Hydrophobic side chains lie close to lysines and glutamates on this largely helical site of HxlR, an HTH-type transcriptional activator from Leptotrichia hongkongensis. The chemical problem is to cover the oily surface without leaving charged and polar groups cut off from both water and a partner. The candidates here are variants of a 93-residue minibinder. All structures and binding outcomes are computed rather than measured, and may be mistaken.

Target sequence: MENRITIEKYIQNQAISEIEDNCLKSTQDFLKLLSSKWTINILYVLNKNSIKRFGELKKEIPGITSVMLSSTLRKLEKFDVISRKQFNSIPPQVEYFLTKKGKKLIFIFYEIDTWLGKI

Starting binder sequence: SSASKLFFIALLKLLEVFLQDDEPLAEQIKALDQAYEIAKNQMEAYIQKKVESGDITEEELKEMKQMLKDFKNLFKKFRKVLEEELEEEEEEN

Here is the predicted structure of the unmutated complex.
Amino acid sequence: MENRITIEKYIQNQAISEIEDNCLKSTQDFLKLLSSKWTINILYVLNKNSIKRFGELKKEIPGITSVMLSSTLRKLEKFDVISRKQFNSIPPQVEYFLTKKGKKLIFIFYEIDTWLGKI
Amino acid sequence: SSASKLFFIALLKLLEVFLQDDEPLAEQIKALDQAYEIAKNQMEAYIQKKVESGDITEEELKEMKQMLKDFKNLFKKFRKVLEEELEEEEEEN
């Protein structure tokens, strides 16, 4: 699983900076999101598991720091790929969910990943 | 590599349209069709230019044609997802 070409490795290999000069600002921001190895891992964990809390996500993604996870989740929320729900418990509990856009993005990654496997 | 960059840019344009959800689904499908046609024409023009200049091997030409075929197949899959969403929306009404 980890040794095949993944979407984030493919994007990194395409020298994204050269492509960014030919794309809209919104596309550039989206490319930066896709180039993070944390993005794809977070989305897959949210999609395949009932794992929804920060601590659980961190445990499931080896090597990620709290700063990296928090930063990536904030970006995913900004792009409406995930949603964040805060419960009124004491202490407050926060859960993360895939949006419709996030589920579409996972579908895209799956199709592109399948295509890269043919190469 | 220039062909790979061209196809990657084309794929990103399709993805932007596919992920956009601030338009009615019928309009989104039209936008996807338009993005596909523009990208397809650009890739075909690039291939034709390489063939006319003789600056392409048979292996490279085969790879470019396969990329174009794969791009079309990905577009069809994206389009089908939007079509199914439109059908579901109509059933709810």

## Step 1: F8P

Phe8, in the binder's first helix, rests against target Tyr10, Gln14, Ile19 and Leu31. After F8P, the binder is predicted to bind more loosely than the starting design. No reliable pose emerges, but proline probably both sacrifices the aromatic contacts and strains the helix.

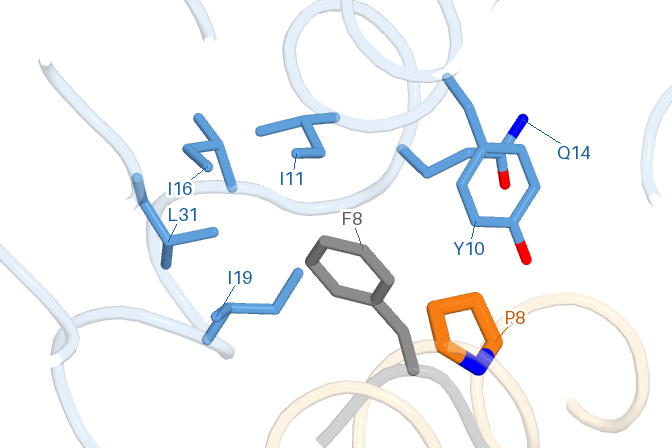
F8P beside target Tyr10, Gln14, Ile19 and Leu31, with the old side chain gray, the new one orange and target residues blue. Throughout, dashed lines are the polar contacts of just the one model drawn; the text follows the consensus of the predictions, so the two can differ.

## Step 2: K13I

Lys13, also in helix 1, only grazes target Asn22. With K13I, predicted affinity is diminished versus the starting design. The variant cannot be placed with confidence, and so faint an original contact does not explain the loss.

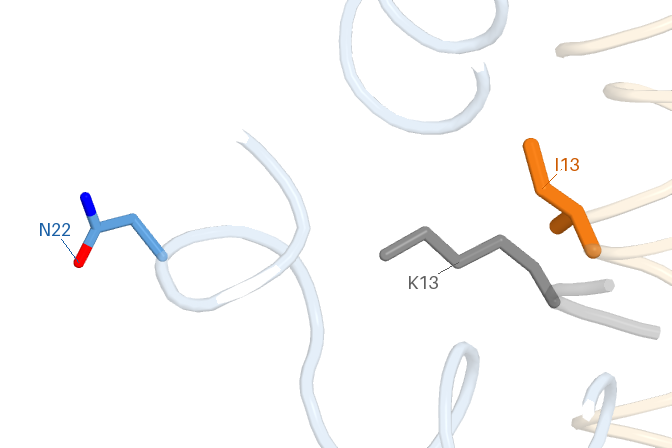
K13I beside target Asn22.

## Step 3: F18D

The binder's Phe18 lies against target Lys104, Phe107 and Ile108. When you put F18D into the binder, predicted affinity falls. The new geometry is uncertain. Although aspartate could pair with lysine, a short, charged group is presumably a poor replacement for a ring beside two hydrophobic residues.

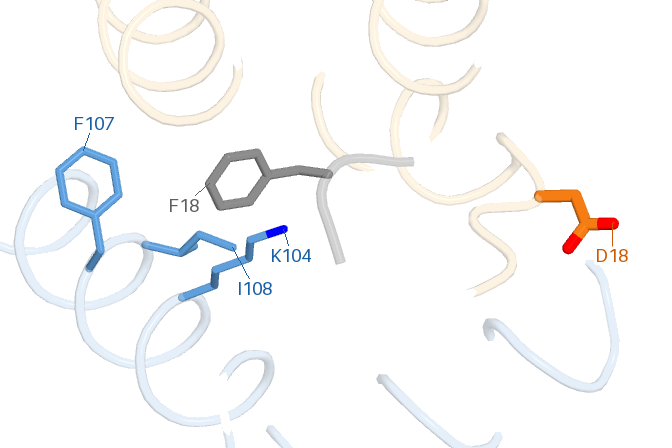
F18D, laid onto the earlier design's pose, with target Lys104, Phe107 and Ile108.

## Step 4: S4Y

Ser4, early in helix 1, brushes target Tyr10. S4Y is predicted to be about binding-neutral, and serine stays. Tyr4 makes a backbone hydrogen bond to Tyr10 and touches target Ile119, while binder Phe7 meets target Trp115. Added contacts need not bring a net benefit.

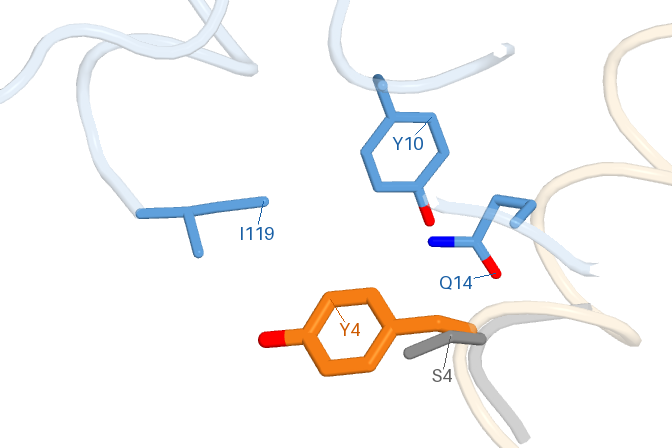
S4Y with target Tyr10, Gln14 and Ile119.

## Step 5: L74N

Leu74, in the binder's third helix, leans on target Glu111. Introduce L74N and what you get is no clear shift in predicted binding, so leucine remains. The pose is doubtful, but a position beside a charged residue may accept polar and nonpolar side chains alike.

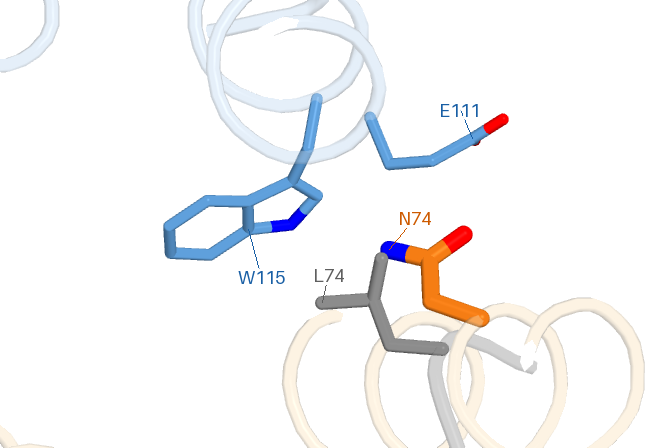
L74N, laid onto the earlier design's pose, with target Glu111 and Trp115.

## Step 6: E16Y

Glu16 in helix 1 sits against target Thr27. After E16Y, the binder is expected to bind more loosely. Without a dependable pose, one can only suggest that this polar spot suits a flexible carboxylate better than a bulky ring.

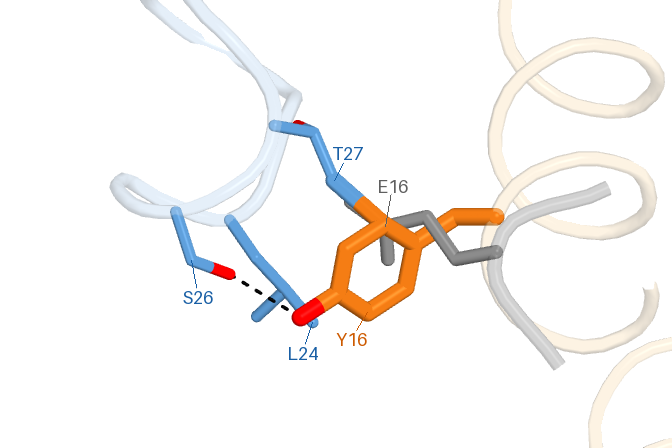
E16Y with target Leu24, Ser26 and Thr27.

## Step 7: K77H

Lys77 in helix 3 lies against target Glu111 and forms a salt bridge with it. K77H leaves computed affinity diminished versus the starting design, which is still the best design so far. The variant's placement is unresolved, but histidine, shorter and mostly uncharged at neutral pH, probably cannot sustain the ion pair.

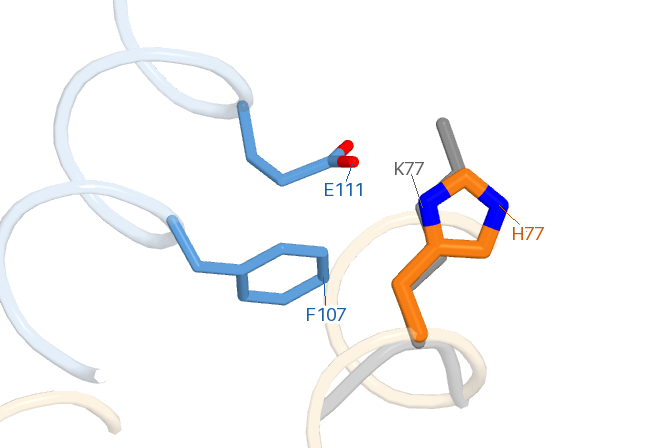
K77H with target Phe107 and Glu111.

## Step 8: L19F

Leu19, near the end of helix 1, sits among target Phe30, Lys101, Lys104, Leu105 and Ile108. When you put L19F into the binder, predicted affinity rises, making this the best design so far.

Phe19 touches Phe30, Lys101 and Leu105. Elsewhere, binder Leu12 reaches target Cys23, binder Leu74 reaches target Ile112, and binder Asp21 forms a salt bridge with Lys101. The ring has fewer neighbors than leucine had, so the benefit may come from a better fit against Phe30 and from these wider adjustments.

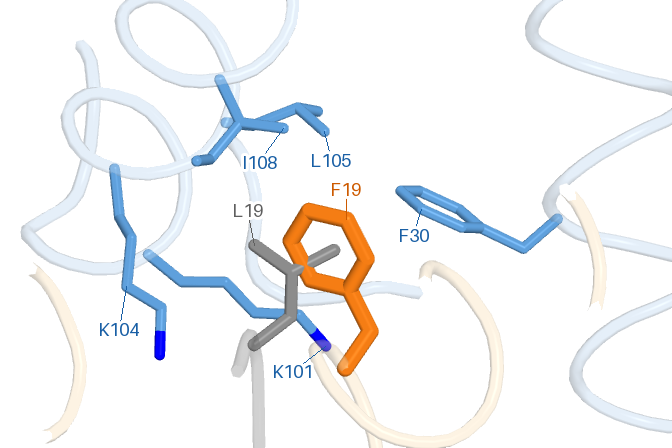
L19F among target Phe30, Lys101, Lys104, Leu105 and Ile108.

## Step 9: E16I

In the L19F design, binder Glu16 touches target Leu24 and Thr27 and hydrogen-bonds to the Leu24 backbone. E16I is a large predicted loss for binding. No trustworthy pose is available, but isoleucine's side chain cannot accept that hydrogen bond. As with tyrosine, the missing carboxylate is a plausible cause.

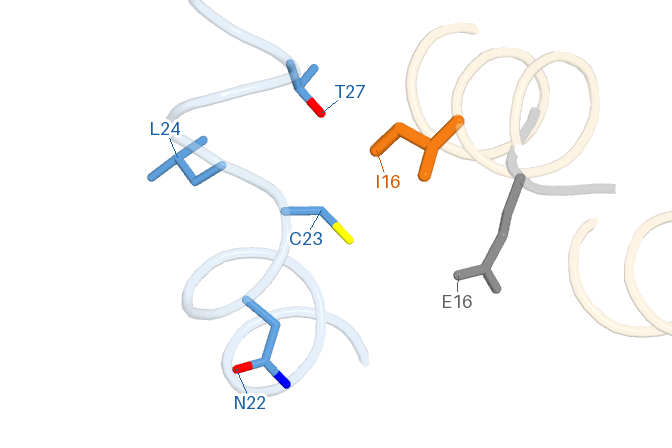
E16I with target Asn22, Cys23, Leu24 and Thr27.

## Step 10: L15M

Leu15 in helix 1 now contacts target Ile112. Introduce L15M and what you get is a large improvement in predicted binding, so it is carried forward with L19F.

Met15 reaches target Phe30, Ile108, Glu111 and Ile112, and the binder shifts. Its Glu16 gains hydrogen bonds to target Ser26 and the Thr27 backbone, plus contact with Phe30. Its Lys5 loses a salt bridge to target Glu18, and its Phe8 leaves target Gln14 and Ile19. Longer and unbranched, methionine probably follows this hydrophobic surface better than leucine does.

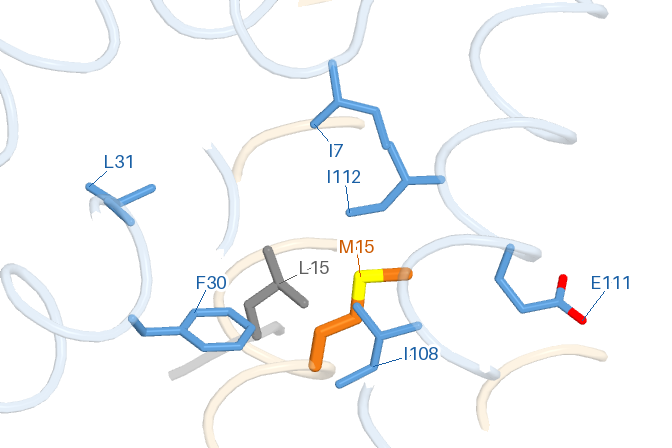
L15M with target Phe30, Leu31, Ile108, Glu111 and Ile112.

## Step 11: K5N

In the shifted pose, Lys5 of helix 1 hydrogen-bonds to the backbone of target Gln14. After K5N, the binder is predicted to bind tighter, and the mutation joins the best design so far.

Asn5 keeps that bond, touches and hydrogen-bonds to target Glu18, and makes backbone and side-chain hydrogen bonds to target Tyr10. Binder Ser4 also bonds to Tyr10, while binder Phe8 and Ile9 meet target Ile19 and Asn22, respectively. Binder Glu16 gives up its recent gains. A short amide that both donates and accepts hydrogen bonds seems well matched to this polar cluster.

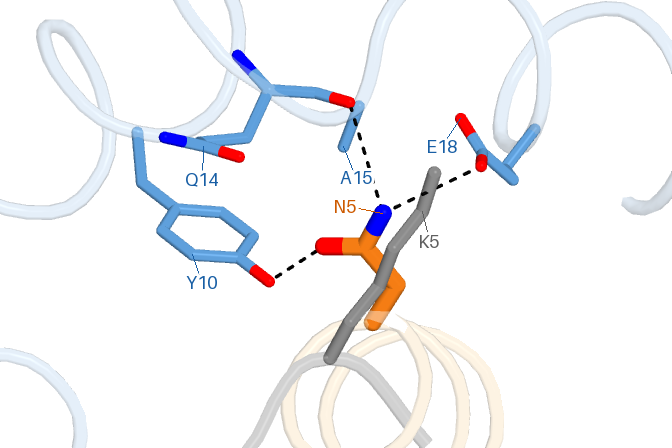
K5N with target Tyr10, Gln14, Ala15 and Glu18.

## Step 12: F8N

Binder Phe8 is now surrounded by target Ile7, Tyr10, Ile11, Ile19, Ile112 and Leu116. With F8N, predicted affinity is greatly diminished versus the best design so far.

Asn8 hydrogen-bonds to target Trp115, and the binder moves. Its Glu16, Phe18 and Phe19 gain contacts, but its Ser4 and Asn5 lose their bonds to Tyr10. Together with the proline result, this suggests that the pocket needs a large hydrophobic occupant.

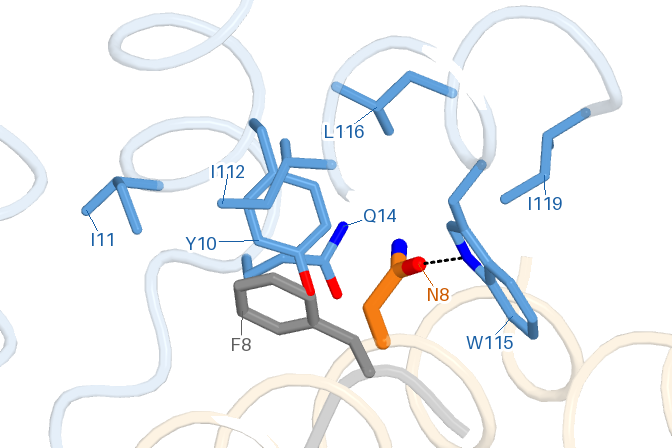
F8N with target Tyr10, Ile11, Ile112, Trp115 and Leu116.

## Step 13: S1W

Ser1, in the binder's N-terminal loop, has only glancing contact with target Tyr10 and Gln14. When you put S1W into the binder, computed affinity falls. Trp1 touches and hydrogen-bonds to target Glu18, and binder Phe19 reaches target Ser26. These contacts do not account for the decline.

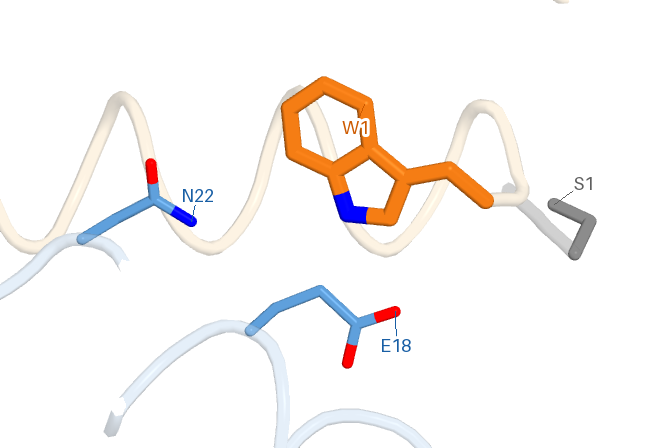
S1W, with the old binder laid onto the new pose, beside target Glu18 and Asn22.

## Step 14: L12P

Leu12, midway along helix 1, nestles against target Ile19, Cys23 and Leu31. L12P is a large loss for modelled binding. The bound arrangement is unclear, but proline lacks a backbone amide hydrogen and probably disrupts the helix that carries much of the interface.

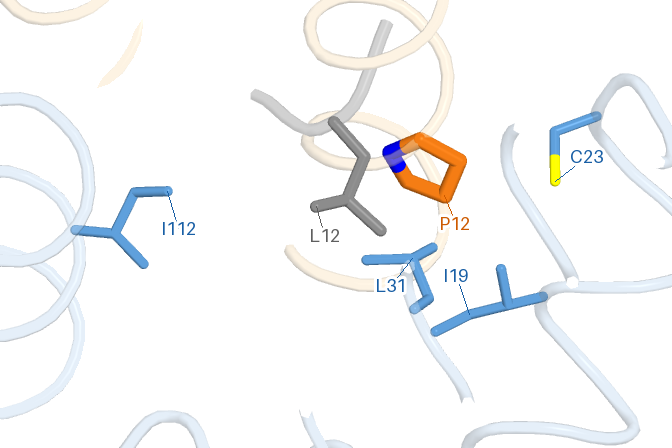
L12P with target Ile19, Cys23, Leu31 and Ile112.

## Step 15: K77F

Binder Lys77 still forms its salt bridge with target Glu111. Introduce K77F and what you get is a steep decline in predicted binding. The new contacts cannot be assigned reliably, though both this result and the histidine one point to a need for positive charge here.

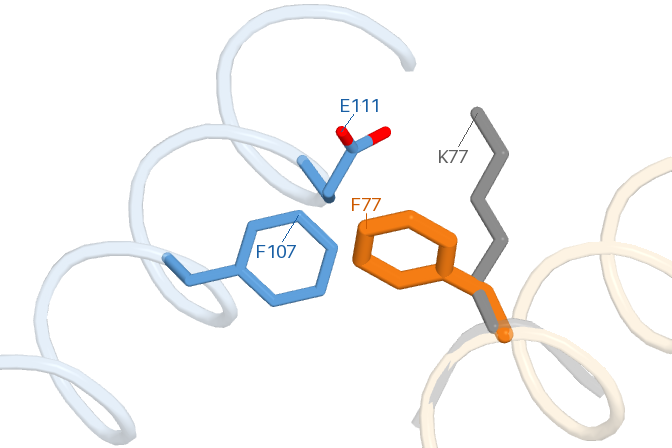
K77F, laid onto the earlier design's pose, with target Phe107 and Glu111.

## Step 16: F19Y

Binder Phe19 touches target Thr27, Phe30 and Leu105 and makes a backbone hydrogen bond to target Lys101. After F19Y, the binder is predicted to bind more loosely, so phenylalanine stays.

Tyr19 contacts target Phe30, Leu33, Val81, Lys101 and Leu105 and hydrogen-bonds to the target's Phe79 backbone. Binder Glu16 regains hydrogen bonds, but binder Asn5 loses those to target Tyr10, and binder Phe8 trades target Ile112 for Leu31. Accommodating the hydroxyl may cost more at the helix's other end than it earns locally.

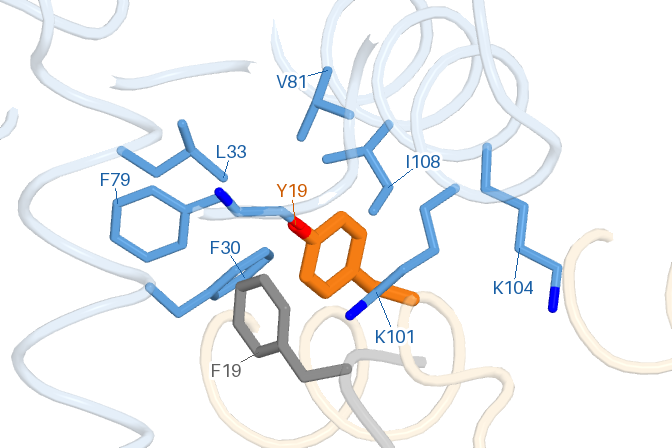
F19Y, with the old binder laid onto the new pose, among target Phe30, Leu33, Phe79, Val81 and Lys101.

## What the site favors

The best design overall combines K5N, L15M and L19F. It is predicted to bind far better than the start, and its interface is modelled with confidence.

Final binder sequence: SSASNLFFIALLKLMEVFFQDDEPLAEQIKALDQAYEIAKNQMEAYIQKKVESGDITEEELKEMKQMLKDFKNLFKKFRKVLEEELEEEEEEN

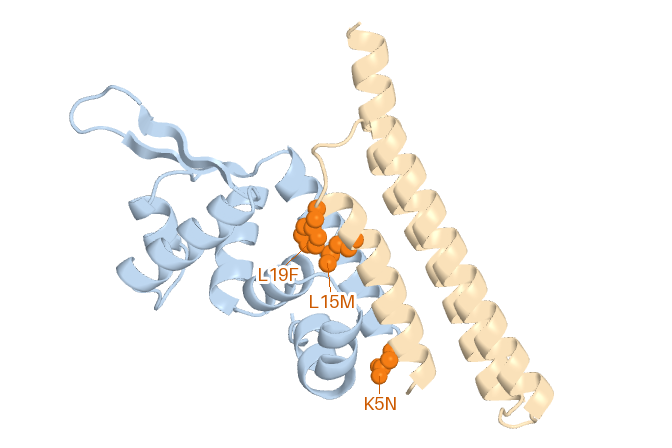
The whole final complex, with the target pale blue, the binder pale orange and side chains that differ from the start as orange spheres.

The predictions favor an unbroken first helix with a hydrophobic face. On the binder, this means phenylalanine at 8 for the isoleucine-rich pocket, leucine at 12, flexible methionine at 15, and phenylalanine at 18 and 19, the latter against target Phe30.

They also favor specific polar partners around that face: binder Asn5 for target Tyr10 and Glu18, binder Glu16 for target Thr27 and the Leu24 backbone, and binder Lys77 for target Glu111. Binder positions 4 and 74 appear more tolerant, though each is tested with only one substitution.

The predictions argue against proline in helix 1, small polar groups in place of Phe8 or Phe18, uncharged replacements for Glu16 or Lys77, and a hydroxyl on the ring at 19. Isoleucine at 13 and tryptophan at 1 are also disfavored, for unclear reasons.